A nanobody against an M48 family metallopeptidase from Bilophila wadsworthia

Target sequence: MRRQKKFLASDEKIGQSVVTGRSQLIQLRVDSDDPETVHKQLFLWYKTQIQKHIAYRLAELCPRIPWLAAVPTWRVRTMRRRWGSCTGSGVITLNTHLIKAPPQCLDYVLLHEIAHLQEHNHSQRYYAVLERLLPNWKAVRRELEAWSPLVLN

Starting nanobody sequence: QVQLVESGGGLVQAGGSLRLSCAASGNLDDAEEMGWYRQTPGSQRELVATILVDDGNFAGNTNYVDSVKGRFTISGDNAKNTVYLQMSSLKPEDTAVYYCNLGMLSDDDSGLINYWGQGTQVTVSS

Predicted complex (target, then binder):
């Protein structure tokens, strides 16, 4: 029989989308009290939450991008130096740490990486999409850059 | 620095098989994707097959150009940091120089850094 354990979020801003309506509390079911096991379960929970957010945001954003034929292939990883990436085969990777940032930062990173599917530089078509879908994108970019030293150090 | 060494090319009759190998050396912590591209004279390199890298391990998520689906298989050996391209049912149009590619994260926002092997010739005779 598995032992249930309540776990308080130790990181600030983790769980802005957490259950209970209180950002300070995350309920996590764990197999043991071992700190390594608790860390693993917490990372799995964060990974699941950011995956849900990415799937939701892509479903909302991609149909509104005229030159994009379909939702791109994507995955999540924990990255130390980048918020996202786009491979030569067109796979978009998002940093699990984006769960810690305000929701608008996710949209910015998604749109930024989607731009690589068309070209490797920031084109006029990319900025037209940004202005339409995220008109405050300059403020969002600045906000994300402020988070980088705290998270991507 | 990362180094890529390809092997396994050569001359083969149509319908035959070859297995290409690409051994990667150096630090692969920031590796995102490995794969094979091919090039004929006067053309740009064409993606053939790729495999995603996750935390230094080959993740099993693969991609192929349509012309090789069902005939070529990409795989990886984590212990050797080596990817393989098993080529079956080879056709004369598969004749090309095959290049190993490794895409790595960079510290700036300019995309991936691409490392390339020296290339290995595959020639398919009819």
């Amino acid at each position: 029989m598995r032992r249930q354990k309540k776990f308080l979020a130790s990181d600030e801003k983790i769980g802005q989308s957490v259950v209970t309506g209180r950002s300070q509390l995350i309920q996590l079911r764990v197999d043991s009290d071992d700190p390594e096991t608790v860390h693993k379960q917490l990372f799995l929970w964060y990974k699941t939450q950011i995956q849900k957010h990415i799937a939701y945001r892509l479903a909302e954003l991609c149909p509104r991008i005229p030159w994009l034929a379909a939702v791109p292939t994507w995955r999540v990883r924990t990255m130390r130096r980048r918020w996202g990436s786009c491979t030569g085969s067109g796979v978009i990777t998002l940093n699990t740490h984006l769960i810690k940032a305000p929701p608008q930062c996710l949209d910015y990173v998604l749109l930024h990486e989607i731009a690589h599917l068309q070209e490797h530089n920031h084109s006029q078509r990319y900025y037209a999409v940004l202005e339409r879908l995220l008109p405050n994108w300059k403020a969002v970019r600045r906000e994300l850059e402020a988070w980088s030293p705290l998270v991507l150090n | 620095q990362v180094q890529l060494v390809e092997s396994g090319g050569g001359l083969v009759q149509a319908g035959g098989s070859l297995r290409l190998s690409c051994a990667a050396s150096g630090n692969l912590d920031d590796a995102e994707e490995m794969g094979w591209y091919r090039q004929t004279p006067g053309s740009q390199r064409e993606l053939v097959a790729t495999i995603l890298v996750d935390d230094g391990n080959f993740a099993g998520n693969t991609n192929y150009v349509d012309s090789v689906k069902g005939r070529f298989t990409i795989s990886g050996d984590n212990a050797k940091n080596t990817v393989y391209l098993q080529m079956s049912s080879l056709k004369p149009e598969d004749t090309a120089v095959y290049y190993c590619n490794l895409g790595m994260l960079s510290d700036d926002d300019s995309g991936l850094i691409n490392y390339w092997g020296q290339g290995t010739q595959v020639t398919v005779s009819s």

The site was a set of target strands and their adjoining loops. The binder's CDR1 and CDR2 met target Arg75, Arg77 and a stretch running from Ser85 to Thr93, while CDR3 reached a loop carrying target Arg81 and Arg82. Residues are numbered sequentially along each chain, without an antibody numbering scheme. All structures and effects of sequence changes were inferred from computer predictions, and none was measured. Each candidate was built on, and compared with, the best design so far, called the incumbent.

The first candidate carried Glu32Leu in CDR1 and Leu52Trp in CDR2, and its interface was predicted to bind better. Binder Glu32 had formed salt bridges with target Arg75 and Arg77 and hydrogen bonds with Ser85 and Thr93. Leucine kept the backbone hydrogen bond to Arg75 and instead packed against both arginines and Thr87. Trp52, like the leucine before it, lay against target Arg75 and Val91. Arginine has a long carbon stem and a flat tip, so covering it with nonpolar groups may have repaid the lost charge pairs. Both mutations entered the incumbent, with their separate contributions unknown.

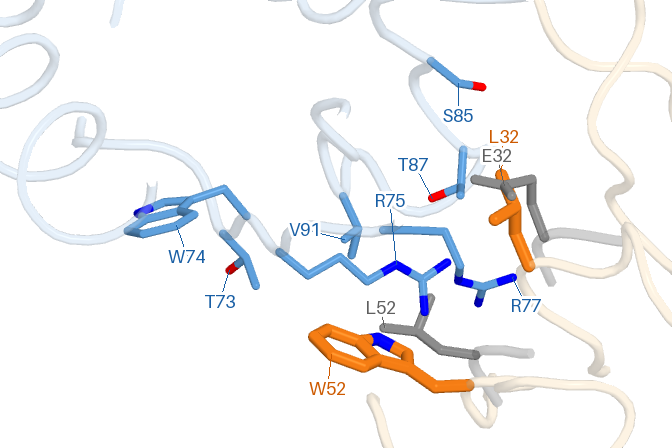
Glu32Leu and Leu52Trp near target Arg75, Arg77, Thr87 and Val91, with old side chains gray, new ones orange and target residues blue. Dashes in these pictures mark polar contacts in a single prediction; the text goes by what most predictions agree on, which may be fewer bonds.

With Leu32Phe and Thr50Ser, the binder was predicted to engage the target far less strongly than the incumbent did, and it could not be placed reliably. Binder Thr50, in CDR2, had only grazed target Ser89, whereas Leu32 had fitted against Arg75, Arg77 and Thr87. A rigid ring too large for that space was the likelier problem, although the serine could not be cleared.

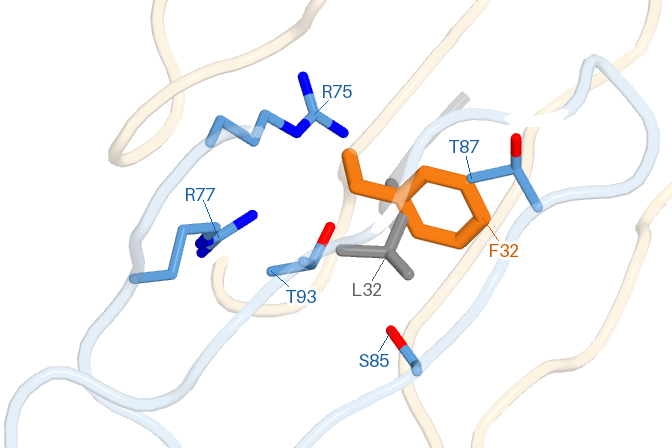
Leu32Phe among target Arg75, Arg77, Ser85, Thr87 and Thr93.

Glu33Val with Asp107Gln seemed to hurt predicted binding badly, again leaving no dependable model of the complex. Binder Glu33, in CDR1, had hydrogen-bonded to target Thr87 and Ser89, something a valine side chain cannot do. Asp107, in CDR3, had merely brushed target Arg81 and Arg82, so suspicion fell mainly on position 33.

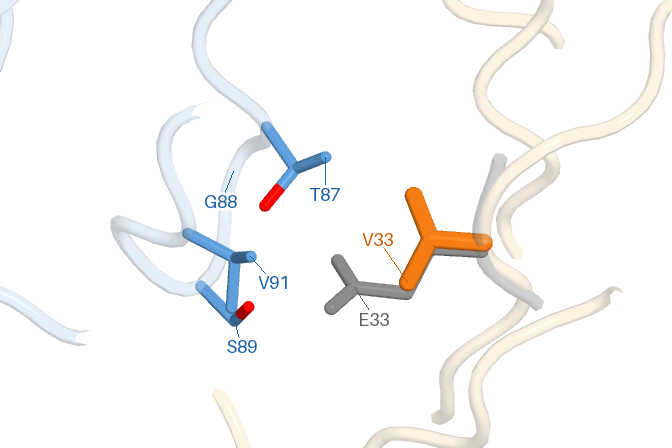
Glu33Val laid onto the incumbent's pose, beside target Thr87, Gly88, Ser89 and Val91.

The sequence containing Leu32Asp, Glu33Lys, Phe58Leu and Gly111Asp bound much more loosely in the prediction, with no trustworthy placement. Aspartate removed the nonpolar surface at binder position 32, and lysine put a hydrogen-bond donor where Glu33 had been an acceptor. Either could have disrupted CDR1. Binder Gly111 had also made a backbone hydrogen bond to target Ser85, while Phe58 had no consistent contact.

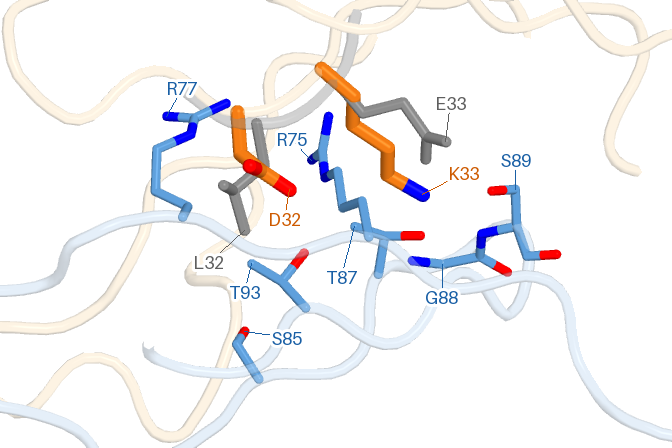
Leu32Asp and Glu33Lys laid onto the incumbent's pose, near target Arg75, Arg77, Thr87 and Ser89.

Adding Trp52Lys, Val53Trp, Ser110Asp and Leu112Val was expected to make binding far weaker, and the binder's position became uncertain. Lysine replaced the ring covering target Arg75 and Val91 with a positive charge, a plausible source of repulsion. Binder Val53 had bonded through its backbone to target Arg77, Leu112 had rested on Thr87, and Ser110 had been peripheral. With both CDR2 and CDR3 disturbed, no single cause could be assigned.

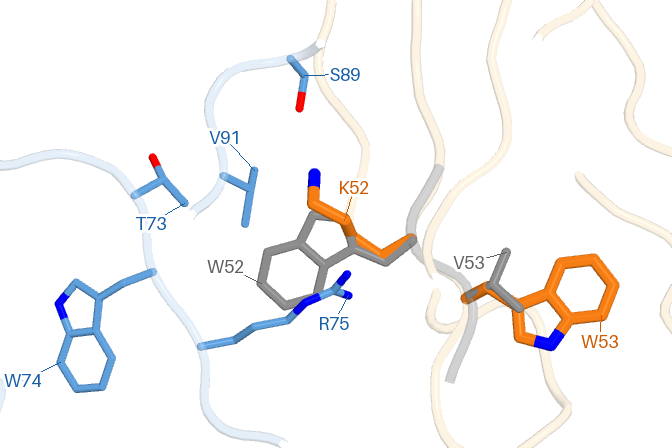
Trp52Lys and Val53Trp laid onto the incumbent's pose, near target Thr73, Arg75 and Val91.

Under Ser106Tyr, Asp107Ser, Ser110Thr and Gly111Pro, all in CDR3, the modelled interaction was strongly disfavoured. Tyr106 gained a backbone hydrogen bond to target Arg82 and Thr110 still skimmed that residue, but Ser107 drifted out of contact and Pro111 lost the backbone bond to target Ser85. Proline lacks an amide hydrogen and restricts backbone shape, so it may have forced the loop out of a useful conformation.

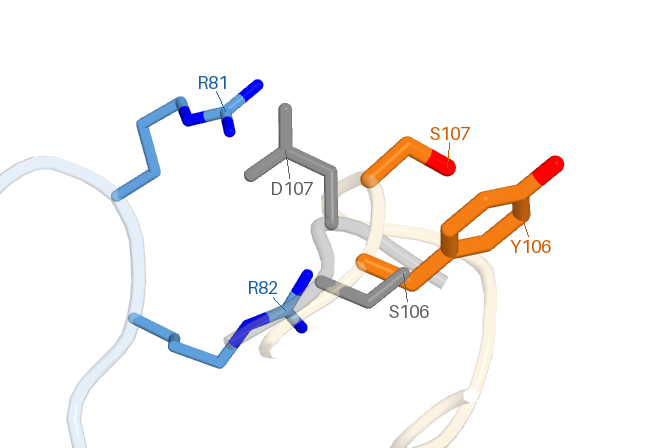
Asp107Ser and Ser106Tyr beside target Arg81 and Arg82.

For the candidate with Leu32Phe, Asp109Thr, Gly111Lys and Leu112Phe, the interface was predicted to bind far worse, and no convincing arrangement emerged. Phenylalanine again looked too bulky for binder position 32. The CDR3 mutations offered other explanations, since they enlarged the residues touching target Ser85 and Thr87 and shifted the loop toward positive charge near Arg82.

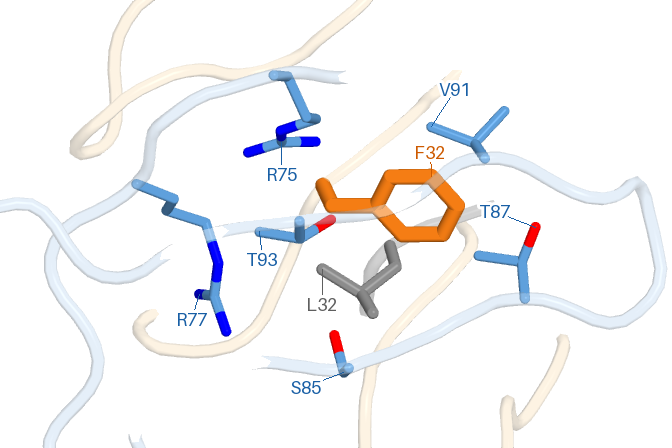
Leu32Phe with target Arg75, Arg77, Thr87 and Val91 around it.

The Gly103Asp and Leu112Asn candidate was predicted to engage the target more strongly than the incumbent did. Both positions lay in CDR3. Gly103 had made no lasting contact, but aspartate packed against target Thr87 and hydrogen-bonded to the backbone of Gly88. Asn112 gave up leucine's packing on Thr87 for hydrogen bonds to target Arg82, Ser85 and the backbone of Cys86. Meanwhile, binder Gly111 moved its backbone bond from Ser85 to Arg82. Short polar side chains apparently suited the exposed backbone here, and the pair joined the incumbent.

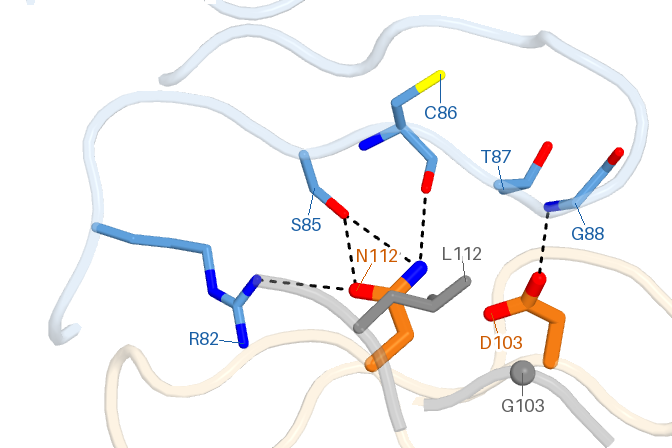
Leu112Asn and Gly103Asp against target Arg82, Ser85, Cys86, Thr87 and Gly88.

Asp29Ser, Leu32Val, Asp108Thr and Gly111Gln together seemed very harmful to predicted binding. Binder Ser29 gained a backbone bond to target Arg77, but the shorter Val32 no longer packed against Arg75. In CDR3, positions 108 and 111 both lost their backbone bonds to target Arg82, and Asn112 lost its bond to Cys86. The damage was probably spread across both loops.

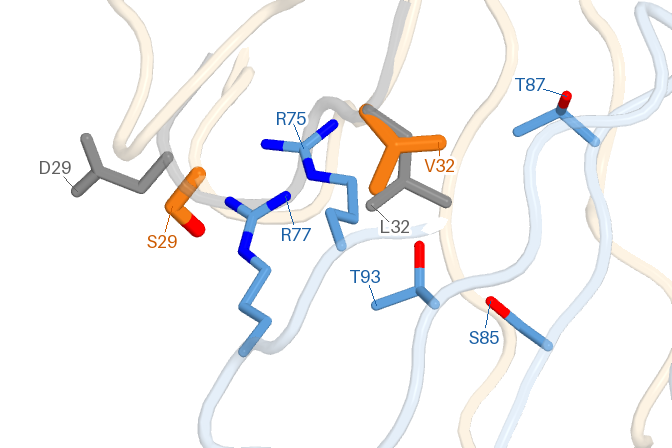
Leu32Val and Asp29Ser near target Arg75, Arg77 and Thr87.

The sequence containing Asp103Met and Asp109Glu was modelled as binding much more loosely. Met103 still lay against target Thr87, but the hydrogen bond to the Gly88 backbone was gone. Binder position 109 made only glancing contact before and after. This suggested that packing alone was insufficient at position 103, though the mutation was not tested by itself.

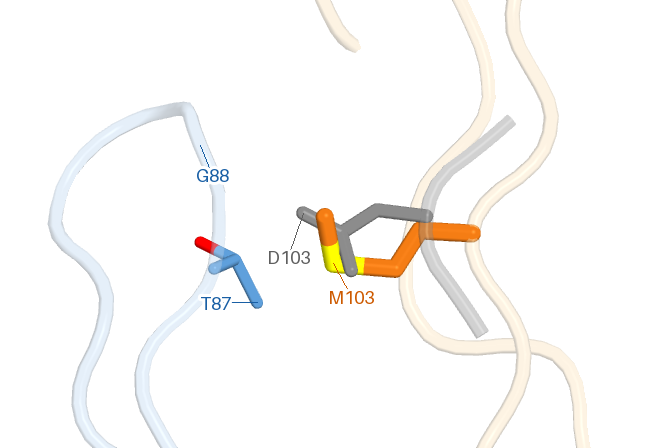
Asp103Met beside target Thr87 and Gly88.

Introducing Asp103Thr, Asp109Gly, Ser110Met and Gly111Asn was expected to weaken binding greatly. Thr103 made no bond to target Gly88 and hardly reached Thr87. Elsewhere in CDR3, Gly109 gained a backbone bond to target Arg82, Asn111 preserved one, and Met110 remained marginal. The clearest loss was therefore at position 103 again, consistent with the carboxylate anchoring the loop.

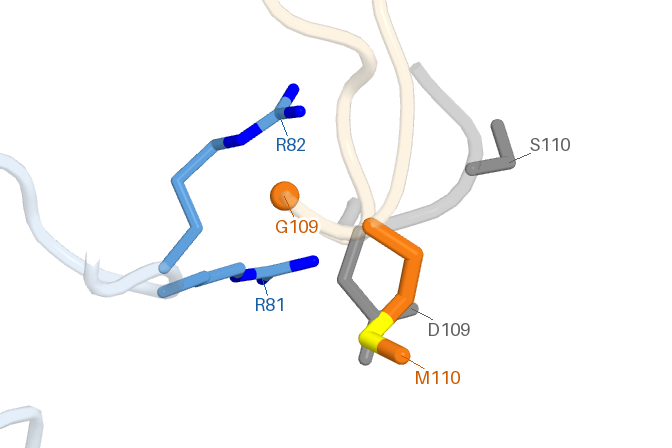
Asp109Gly and Ser110Met beside target Arg81 and Arg82.

With Asp30Glu, Leu32Ile, Asp54Asn and Asp109Thr, the computed interaction was heavily disfavoured. Binder Glu30 preserved a salt bridge to target Arg80, Thr109 stayed at the fringe, and Ile32 shifted its packing from Arg75 to Arg77. In CDR2, Asp54 had paired with both target Arg75 and Arg77, but neutral asparagine managed only a hydrogen bond to Arg75. Losing that charge was a likely cause, perhaps compounded by isoleucine's different branching.

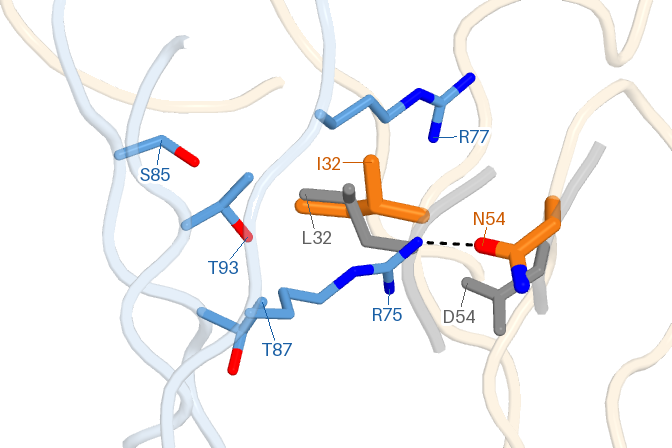
Leu32Ile and Asp54Asn near target Arg75, Arg77 and Thr87.

For Glu33Tyr with Asp107Trp, the interface was predicted to bind far worse, and the model settled on no clear binding position. Tyrosine can hydrogen-bond, but its ring probably could not reproduce the fit of binder Glu33 against target Thr87 and Ser89. Tryptophan also added bulk where binder Asp107 had made a backbone bond to target Arg81.

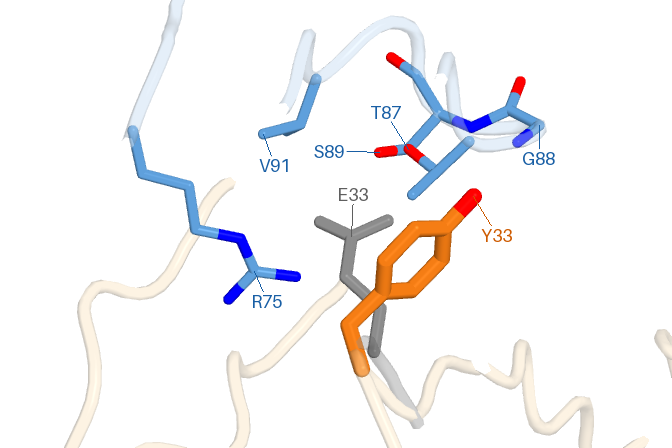
Glu33Tyr laid onto the incumbent's pose, near target Thr87, Gly88, Ser89 and Val91.

The Asp108Ser and Asp109Gln candidate engaged the target about as strongly as the incumbent in the prediction. Ser108 retained the backbone bond to target Arg82. Gln109 replaced a fleeting contact with packing on Arg82 and hydrogen bonds to the backbone of target Arg81 and Trp83. Those additions brought no net gain, perhaps because they only offset the removal of two negative charges near arginines. The incumbent stayed.

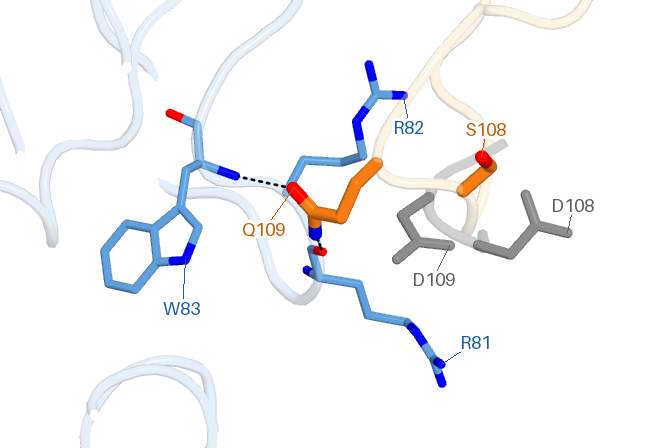
Asp109Gln and Asp108Ser beside target Arg81, Arg82 and Trp83.

Asp30Glu with Gly111Met seemed roughly neutral for predicted binding and did not displace the incumbent. Binder Glu30 lost the salt bridge to target Arg80, suggesting that this pairing was dispensable. Met111 kept the backbone bond to target Arg82, and Asp109 gained one. Glycine was evidently not essential at position 111, which cautioned against blaming that position alone for earlier losses.

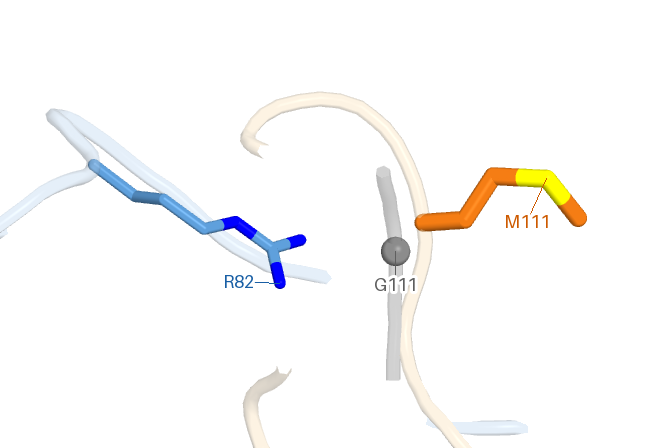
Gly111Met beside target Arg82.

The sequence containing Glu33Tyr and Asn112Lys was predicted to bind far more loosely and yielded no credible complex. It replaced two polar anchors at once, binder Glu33 on target Thr87 and Ser89, and Asn112 on Arg82, Ser85 and Cys86. Lysine also brought positive charge toward Arg82. Every candidate that replaced Glu33 had lost its defined position on the target, although each carried other mutations too.

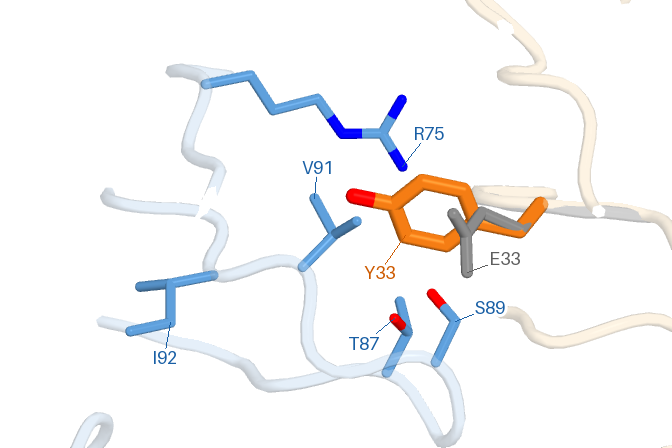
Glu33Tyr laid onto the incumbent's pose, with target Arg75, Thr87, Ser89 and Val91.

Adding Asp54Glu, Asn57Arg, Asp108Ser and Asp109Gln was expected to make binding tighter. Binder Glu54 kept both salt bridges to target Arg75 and Arg77, and neighbouring Val53 gained a backbone bond to Arg75. Arg57, like the asparagine it replaced, had no stable target contact. Ser108 now only grazed target Arg82, while Gln109 bonded to the Arg81 backbone. Because the CDR3 pair had been neutral alone, the gain probably depended on the CDR2 pair. Glutamate's extra reach may have let that loop settle better, but an indirect effect of Arg57 remained possible. All four mutations were kept.

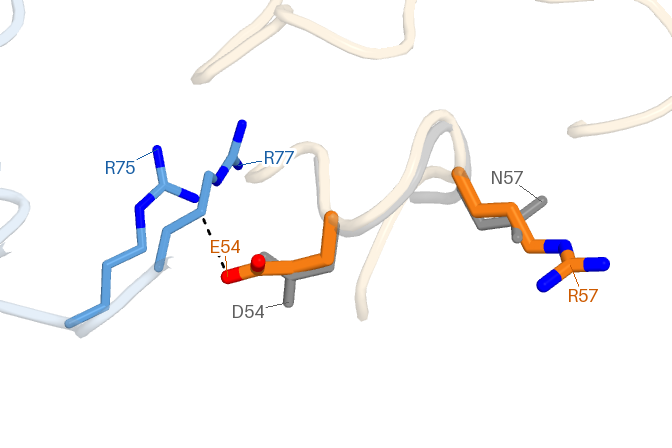
Asp54Glu and Asn57Arg with target Arg75 and Arg77.

That candidate was the best design overall, with a confidently modelled interface and far better predicted binding than the starting nanobody. It carried Glu32Leu, Leu52Trp, Asp54Glu, Asn57Arg, Gly103Asp, Asp108Ser, Asp109Gln and Leu112Asn.

Final nanobody sequence: QVQLVESGGGLVQAGGSLRLSCAASGNLDDALEMGWYRQTPGSQRELVATIWVEDGRFAGNTNYVDSVKGRFTISGDNAKNTVYLQMSSLKPEDTAVYYCNLDMLSDSQSGNINYWGQGTQVTVSS

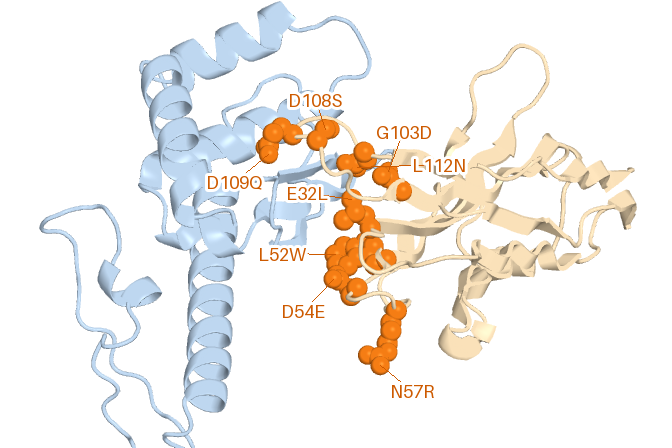
The whole final complex, with the target pale blue, the binder pale orange and side chains that differ from the start as orange spheres.

The predictions favoured a binder that met target Arg75 and Arg77 with both packing and charge: leucine at binder position 32, tryptophan at 52 and an acid at 54, supported by backbone hydrogen bonds from positions 31, 32 and 53. Along target Cys86 to Ser89, they favoured well-fitted polar side chains, namely Glu33 for the threonine and serine, and Asp103 and Asn112 for the backbone. Binder positions 108, 109 and 111, facing the target's Arg81 and Arg82 loop, tolerated some substitutions, as did position 30.

Since mutations always came in groups, the warnings are inferences. The predictions argued against replacing Glu33 or Asp103, neutralising position 54, putting aromatic, acidic or beta-branched residues at 32, placing proline at 111, or bringing lysine to 52 or 112, close to the target's arginines.